Editing a Minibinder Against Glycine Cleavage System H Protein

The target was glycine cleavage system H protein.

Target sequence: MKRYTKTHEWVDENGYVGITEHAQEKLGDIVYVDLPEVGVELKKGDILLSIESVKAASDIYVPVSGKIVEVNEELDSQPELINEDAEGKGWIIKIEFSNKEEFDELMSEEEYKEFLENEGES

Starting minibinder sequence: RILEIIEEILRIIRAIGRYIQKIIKKIRAGGPDAERKVRGWLNQIEKLEDMVPRKIEELIRAIRENNN

Predicted complex (target, then binder):
């Protein structure tokens, strides 16, 4: 079960984090990802990393507070995995929650779809 | 359109530069995974280099359309 942010990140119940399919569509071909270090502690809303595409650079924000316990090292040399499967193989980090309530406060998939319709991004 | 394609090419070149910097740093630092990391980054550089001819063709087409 994934939860979603207004800045187009997802996090699942196991702590995996990435960007949404919508976000990767807007970014286009991703050419560089500067992965964070394992062990870093972050608060909800801190910048997790920047992703660079052919079209733009975009900051990615951590959706919930916690400690980074894994990073997807495949993205280091295969950033296109995010384009191919943003919400699966394109996961970026695994976070160990420090505040589980933050997860429950994020948007459900249904709420995120409604958010996208109201935002009018195209 | 022409300027957008040029900017895209420049972003690809900048990304190549970032991977070169990673390679230089890893070679200087060494370590048990240095060869594996450097090979991966060189493969990504190759992928990025392969994108440039396609972008140049896009640029040429955009110039032709602007001249017609």
């Amino acid at each position: 079960m994934k939860r979603y942010t207004k800045t187009h990140e997802w996090v699942d119940e196991n702590g995996y984090v990435g960007i949404t399919e919508h976000a990767q569509e807007k970014l286009g071909d991703i050419v560089y990802v500067d992965l964070p270090e394992v062990g870093v502690e972050l608060k909800k809303g801190d910048i997790l990393l920047s992703i660079e595409s052919v079209k733009a650079a975009s900051d990615i924000y951590v959706p919930v507070s916690g400690k980074i316990v894994e990073v997807n090292e495949e993205l280091d040399s295969q950033p296109e995995l995010i384009n191919e499967d943003a919400e699966g193989k394109g996961w970026i980090i695994k976070i160990e929650f420090s505040n589980k309530e933050e997860f429950d406060e994020l948007m459900s998939e249904e709420e995120y779809k409604e958010f996208l319709e109201n935002e009018g991004e195209s | 359109r022409i300027l957008e394609i040029i900017e895209e090419i420049l972003r690809i070149i900048r990304a190549i530069g970032r991977y070169i910097q990673k390679i230089i740093k890893k070679i200087r630092a060494g370590g048990p995974d240095a060869e594996r990391k450097v090979r991966g980054w060189l493969n990504q550089i190759e992928k990025l280099e392969d994108m440039v001819p396609r972008k140049i063709e896009e640029l040429i087409r955009a110039i032709r359309e602007n001249n017609n």

Nothing was measured in the laboratory, and all structures and effects on binding are a model's predictions.

The first candidate was R14I/K22R/L48H. Binder R14 had formed a salt bridge with target E52, K22 had lain against target Y32 while pairing with D76, and L48 had touched target V31. Predicted binding fell far below that of the parent sequence, the best design so far. R22 and H48 added hydrogen bonds, but I14 made no lasting contact. Losing a charge pair and putting a polar ring beside a valine may have outweighed those gains.

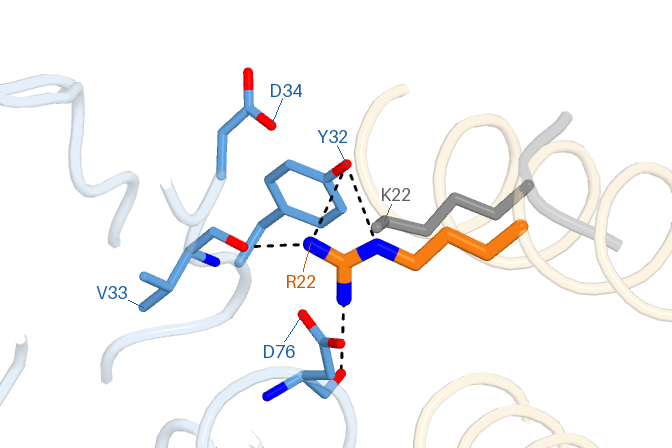
K22R with target Y32, V33, D34 and D76; close-ups show old side chains in gray, new ones in orange and target residues in blue. Only one of the repeated predictions is pictured each time, with dashes for its possible hydrogen bonds; a bond that most other predictions lack is treated as absent in the text.

R11D/Y19S changed two positions in the binder's first helix. R11 had hydrogen-bonded to the backbone of target V54 and K55 and rested against K55 and A56. Y19 had bonded to the backbone of target V31 and D76 and touched Y32. The candidate underperformed badly in silico and could not be placed reliably on the target. Aspartate cannot donate arginine's hydrogen bonds and serine lacks tyrosine's reach, so two anchors were probably lost together.

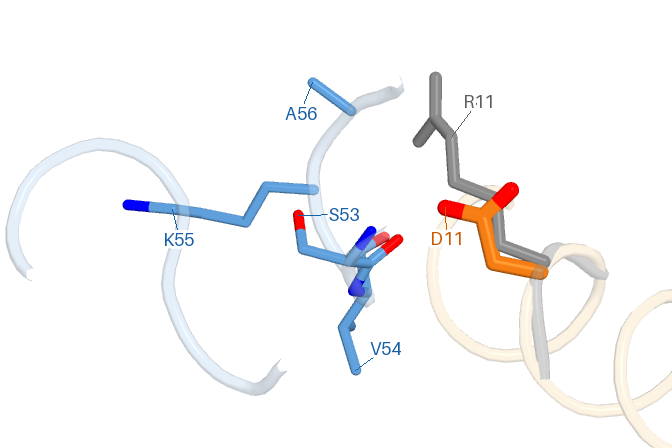
R11D near target S53 to A56, with the candidate superimposed on the earlier pose.

In R18K/Q44M, binder R18 had touched target Y32 and paired with E52, while Q44, in the second helix, had bonded to the backbone of target V31 and touched P79. Predicted binding improved, and this became the parent sequence. K18 preserved arginine's contacts, and M44 kept P79 without the hydrogen bond. A flexible nonpolar chain may suit the proline ring, although neither edit was tested alone. Several other contacts faded, including the bond from Y19 to target D76 and the R14 salt bridge.

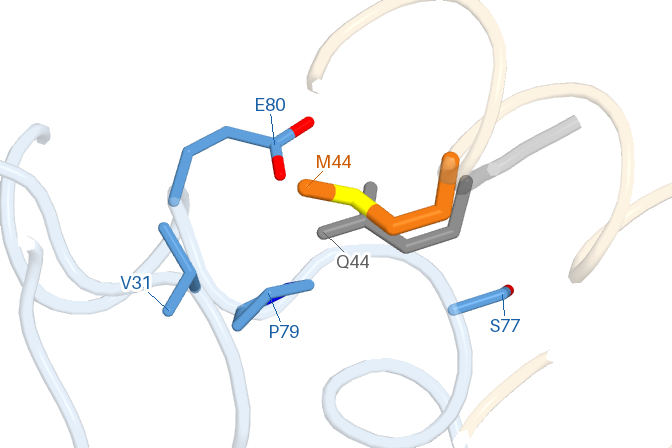
Q44M with target V31, S77, P79 and E80.

The next candidate carried R14I/Y19F. Binder R14 now had no stable partner, whereas Y19 still bonded to the backbone of target V31 and lay against Y32. Predicted binding was sharply reduced. F19 kept the ring contact but lacked the hydroxyl needed for the backbone bond. Since I14 also made no contact, the hydroxyl was the likelier loss, though an indirect cost at position 14 remained possible.

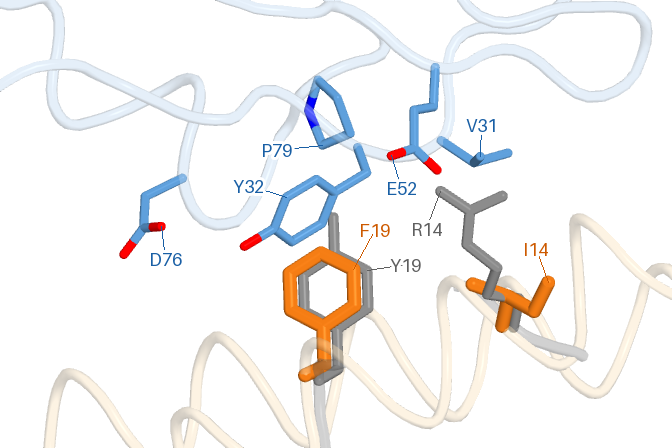
Y19F and R14I with target V31, Y32, E52, D76 and P79.

R14K/K22Y replaced the unpaired binder R14 and the lysine that spanned target Y32 and D76. In silico, it fell well short of the parent sequence. K14 paired with target E52, but binder K18 lost that same partner, and Y22 only grazed target D34. The E52 bridge had thus merely changed hands, while both contacts of K22 disappeared, which probably explained the decline.

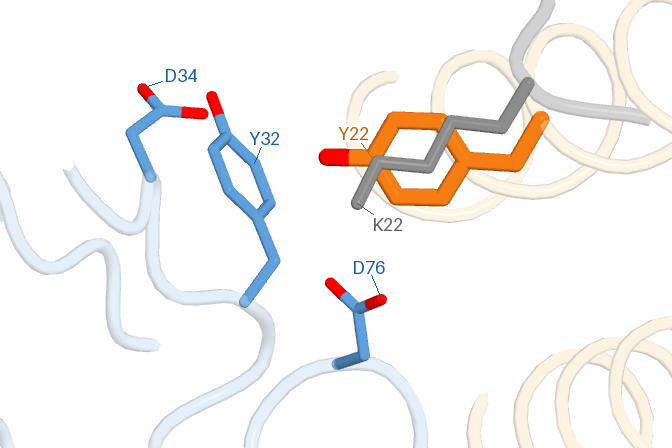
K22Y with target Y32, D34 and D76.

K37E/L48F altered the second helix, where binder K37 had brushed target E73 and D76 and L48 had sat against V31. The result was a large drop in predicted binding. E37 found no partner, and F48 still touched V31. A negative charge near two acidic residues may have been repelled, or the ring may have fitted less well than leucine.

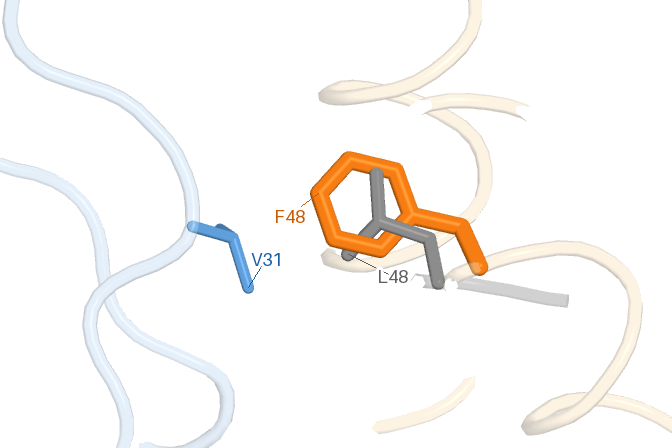
L48F with target V31.

R11H/K18Y/K37T replaced three basic binder residues. R11 had rested against target K55 and A56, K18 had engaged Y32 and E52, and K37 had lightly touched E73 and D76. This candidate heavily underperformed in silico, with no dependable pose from which to read contacts. Removing so much positive charge opposite an acidic surface was a plausible cause.

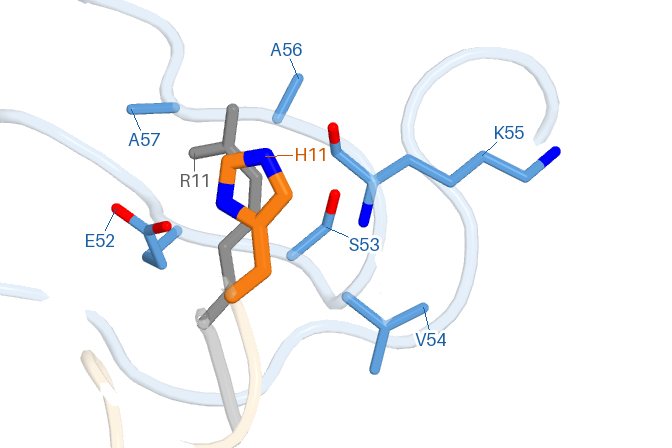
R11H with target E52 to A57.

In L48M/M51K, binder L48 had contacted target V31, and M51 had skimmed D29, V31 and V54. Predicted binding was reduced. M48 stayed against V31, and K51 formed a salt bridge with D29. The new charge pair evidently did not compensate, perhaps because the two valines were better served by the original nonpolar side chains.

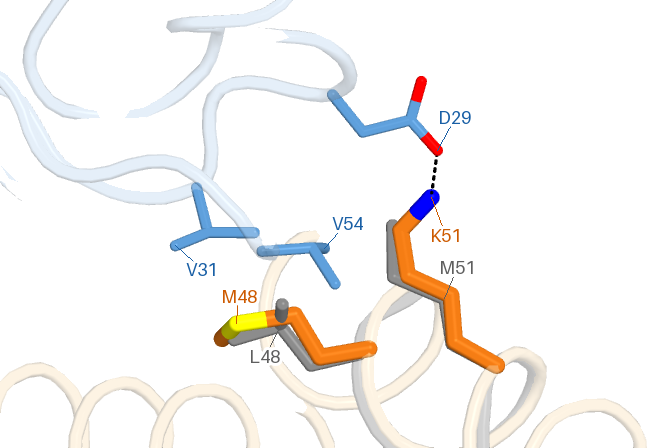
M51K and L48M with target D29, V31 and V54.

W41R/M44L followed. Binder W41 had both covered and hydrogen-bonded to target D76, and M44 had touched P79. The parent sequence outperformed this candidate by a wide margin in silico. R41 formed a salt bridge with D76, while L44 touched target S77 and P79. As position 44 kept its contact, the likelier cost was the tryptophan ring, whose broad surface a charge pair might not replace.

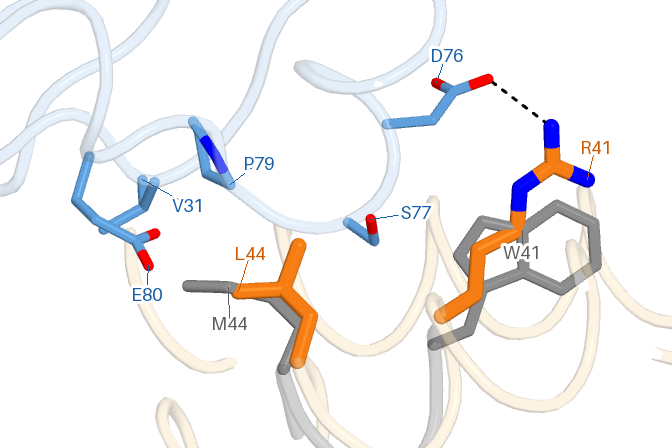
M44L and W41R with target V31, D76, S77, P79 and E80.

R11H/G40A changed the binder arginine beside target K55 and A56 and a glycine at the edge of target S77. Predicted binding dropped steeply. Yet H11 touched V54, K55 and A56 and bonded to the K55 backbone, and A40 remained marginal to S77. The contacts did not explain the result, although the loss of arginine's charge may have mattered.

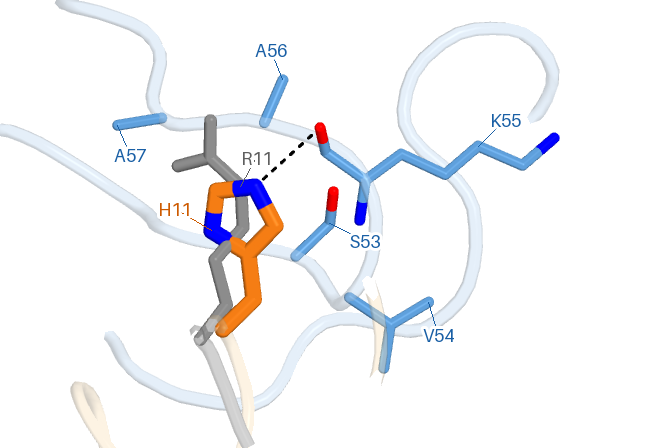
R11H with target S53 to A57.

R1N/E49R involved the binder's first residue and a position in its second helix, neither in regular contact with the target. The candidate outperformed the parent sequence in silico and took its place. Neither new residue engaged the target, though binder W41 gained contact with target S77. Any benefit was presumably indirect, perhaps through the binder's fold or charge distribution.

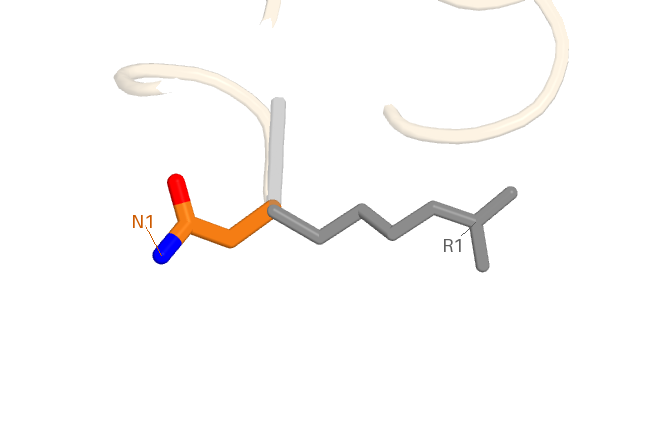
R1N, with no target residue near enough to be drawn.

In K18Y/K37R, binder K18 had touched target Y32 and paired with E52, and K37 had by now paired with target D76. Predicted binding declined. R37 reached both E73 and D76, but Y18 kept only Y32, which binder K22 no longer touched. Although binder R11 picked up E52, the result suggested that a lysine serving both Y32 and E52 was preferable to a ring.

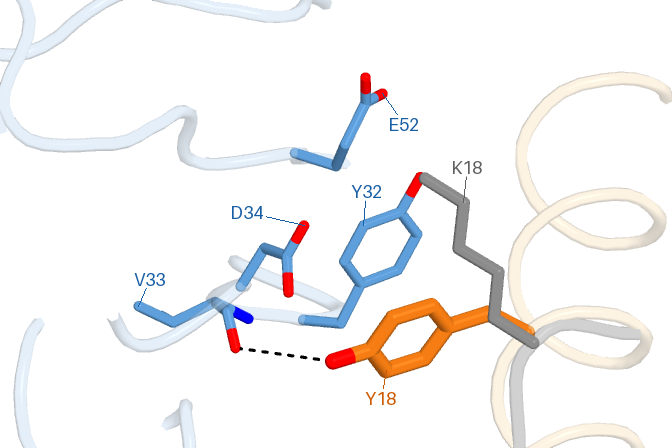
K18Y with target Y32, V33, D34 and E52.

Y19F/K22S edited two binder residues that lay against target Y32, with Y19 also bonding to the V31 backbone and K22 pairing with D76. The candidate did far worse in silico. F19 retained only the ring contact, and S22 made no persistent contact at all. Both polar links were gone, and either loss could have been responsible.

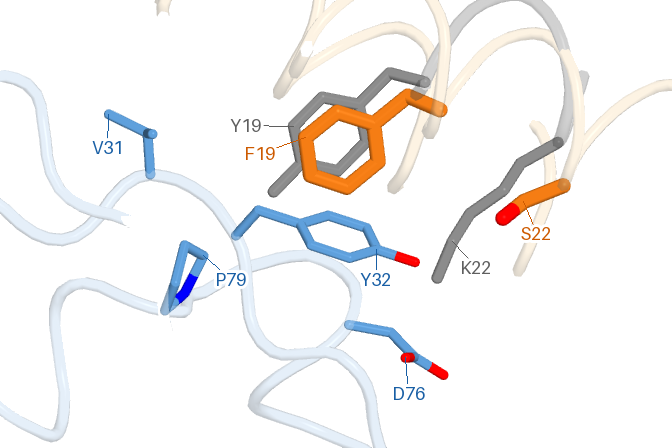
Y19F and K22S with target V31, Y32, D76 and P79.

I12L/W41Y/M44Q came next. Binder I12 had rested on target V54, W41 had covered D76 and S77 while bonding to the side chain and backbone of D76, and M44 had touched S77 and P79. Predicted binding was reduced. L12 only brushed V31 and V54, and Y41 kept D76 but lost its backbone bond and S77. Q44 left S77 and regained the V31 backbone bond. Looser packing at both sites probably outweighed that recovered bond.

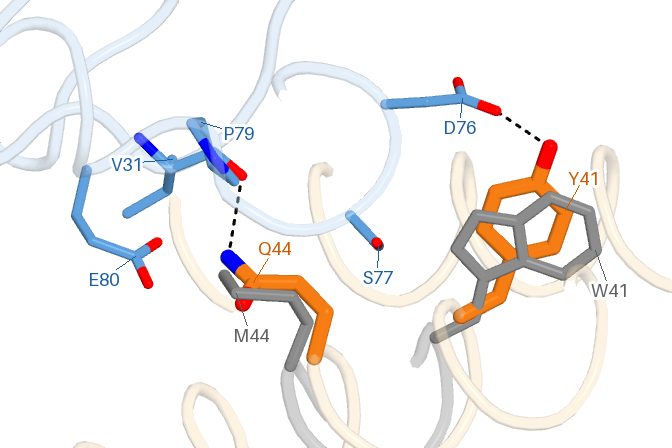
M44Q and W41Y with target V31, D76, S77, P79 and E80.

K22R/K47D changed the binder lysine spanning target Y32 and D76 and another that paired with target E80. It underperformed the parent sequence in silico. R22 kept its partners and added hydrogen bonds to Y32 and the backbone of V33 and D76, whereas D47 lost E80. Placing an acid opposite a glutamate was the more obvious liability, though R22 was not shown to be harmless.

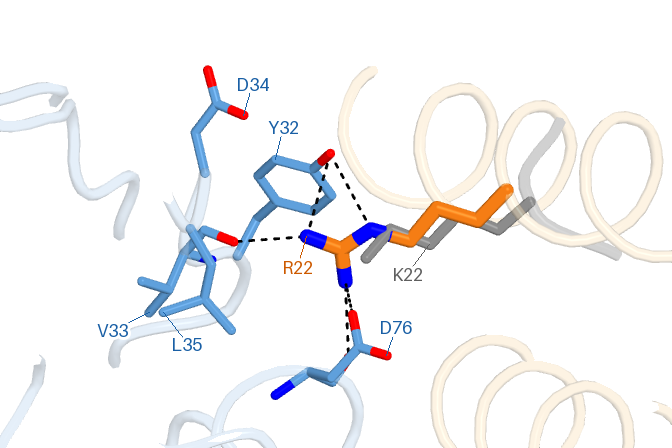
K22R with target Y32 to L35 and D76.

In E8Y/Y19L/K22R, binder E8 had touched target V54, Y19 had engaged the V31 backbone and Y32, and K22 had linked Y32 and D76. Predicted binding was greatly reduced. Y8 kept V54 and L19 kept Y32, but the V31 bond vanished and R22 switched from D76 to target D34. Binder I12 also left V54, and binder D33 approached the like-charged target E73. The pose appeared to have shifted, possibly for want of the Y19 anchor.

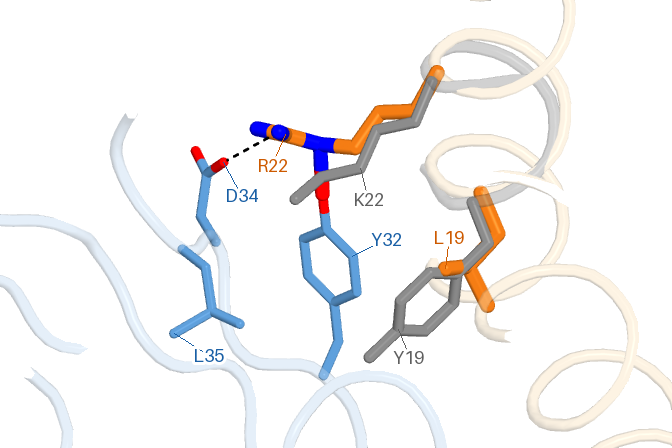
K22R and Y19L with target Y32, D34 and L35, with the old binder superimposed on the new pose.

R11K/K18I/M44H altered both helices. Binder R11 had bonded to the backbone of target K55 and touched K55 and A56, K18 had engaged Y32 and E52, and M44 had touched S77 and P79. The candidate lagged far behind in silico. K11 touched V54 and K55 without the backbone bond, and I18 lost E52. H44 bonded to the target V31 backbone, but binder Y19 moved from there to the D76 backbone. Keeping a positive charge at position 11 did not offset what were probably several losses.

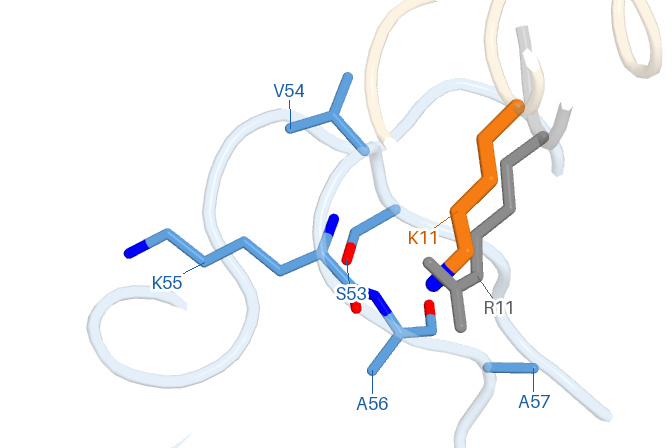
R11K with target S53 to A57.

G40E/P53R/K55R lay in the second helix. Binder G40 had been marginal to target S77, P53 had lacked a partner, and binder K55 had grazed target V54. Predicted binding improved, and the edits were kept. E40 hydrogen-bonded to S77, R55 paired with target D29, and binder M51 settled against D29 and V31, though M44 left S77. R53 made no contact, but replacing proline and glycine may have steadied the helix. Unlike M51K, these edits reached D29 while retaining the methionine.

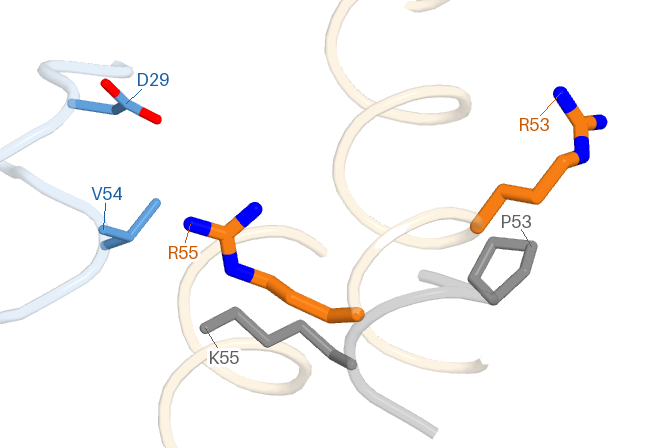
K55R and P53R with target D29 and V54.

This was the best design overall, carrying R1N/R18K/G40E/Q44M/E49R/P53R/K55R. Its interface was modelled with confidence, and its predicted binding was far better than that of the starting design.

Final minibinder sequence: NILEIIEEILRIIRAIGKYIQKIIKKIRAGGPDAERKVREWLNMIEKLRDMVRRRIEELIRAIRENNN

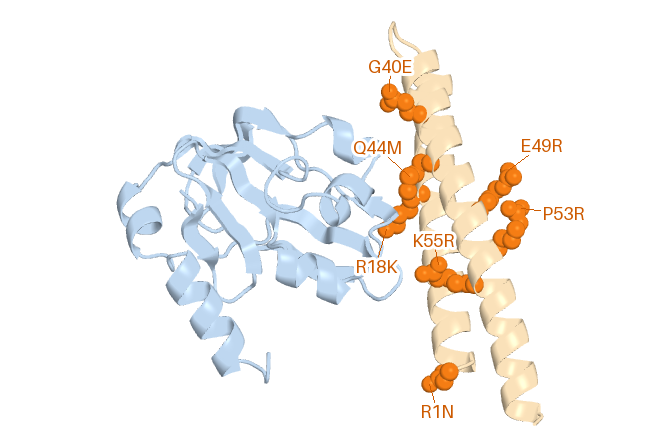
The final complex, with the target in pale blue, the binder in pale orange and side chains that differ from the start as orange spheres.

The predictions favored a binder that covered the target's exposed nonpolar residues and met the surrounding acids with positive charge. Binder E8 and I12 lay against target V54, while A15, L48 and M51 covered V31 and M44 touched P79. Three larger side chains combined packing with hydrogen bonding: R11 at the target's V54 to A56 loop, Y19 at Y32 and the V31 backbone, and W41 at D76 and S77. Every candidate that replaced one of these three underperformed, although each also carried other edits.

Around that core, the predictions favored long basic side chains, with binder K18 facing target E52, K22 and K37 facing D76, K47 facing E80 and R55 facing D29. They also favored the combination that placed binder E40 beside target S77 and removed the proline from the second helix. They argued against acids at binder positions 11, 37 and 47, against uncharged residues at 18 and 22, and against trading the packing of W41 or M51 for a salt bridge.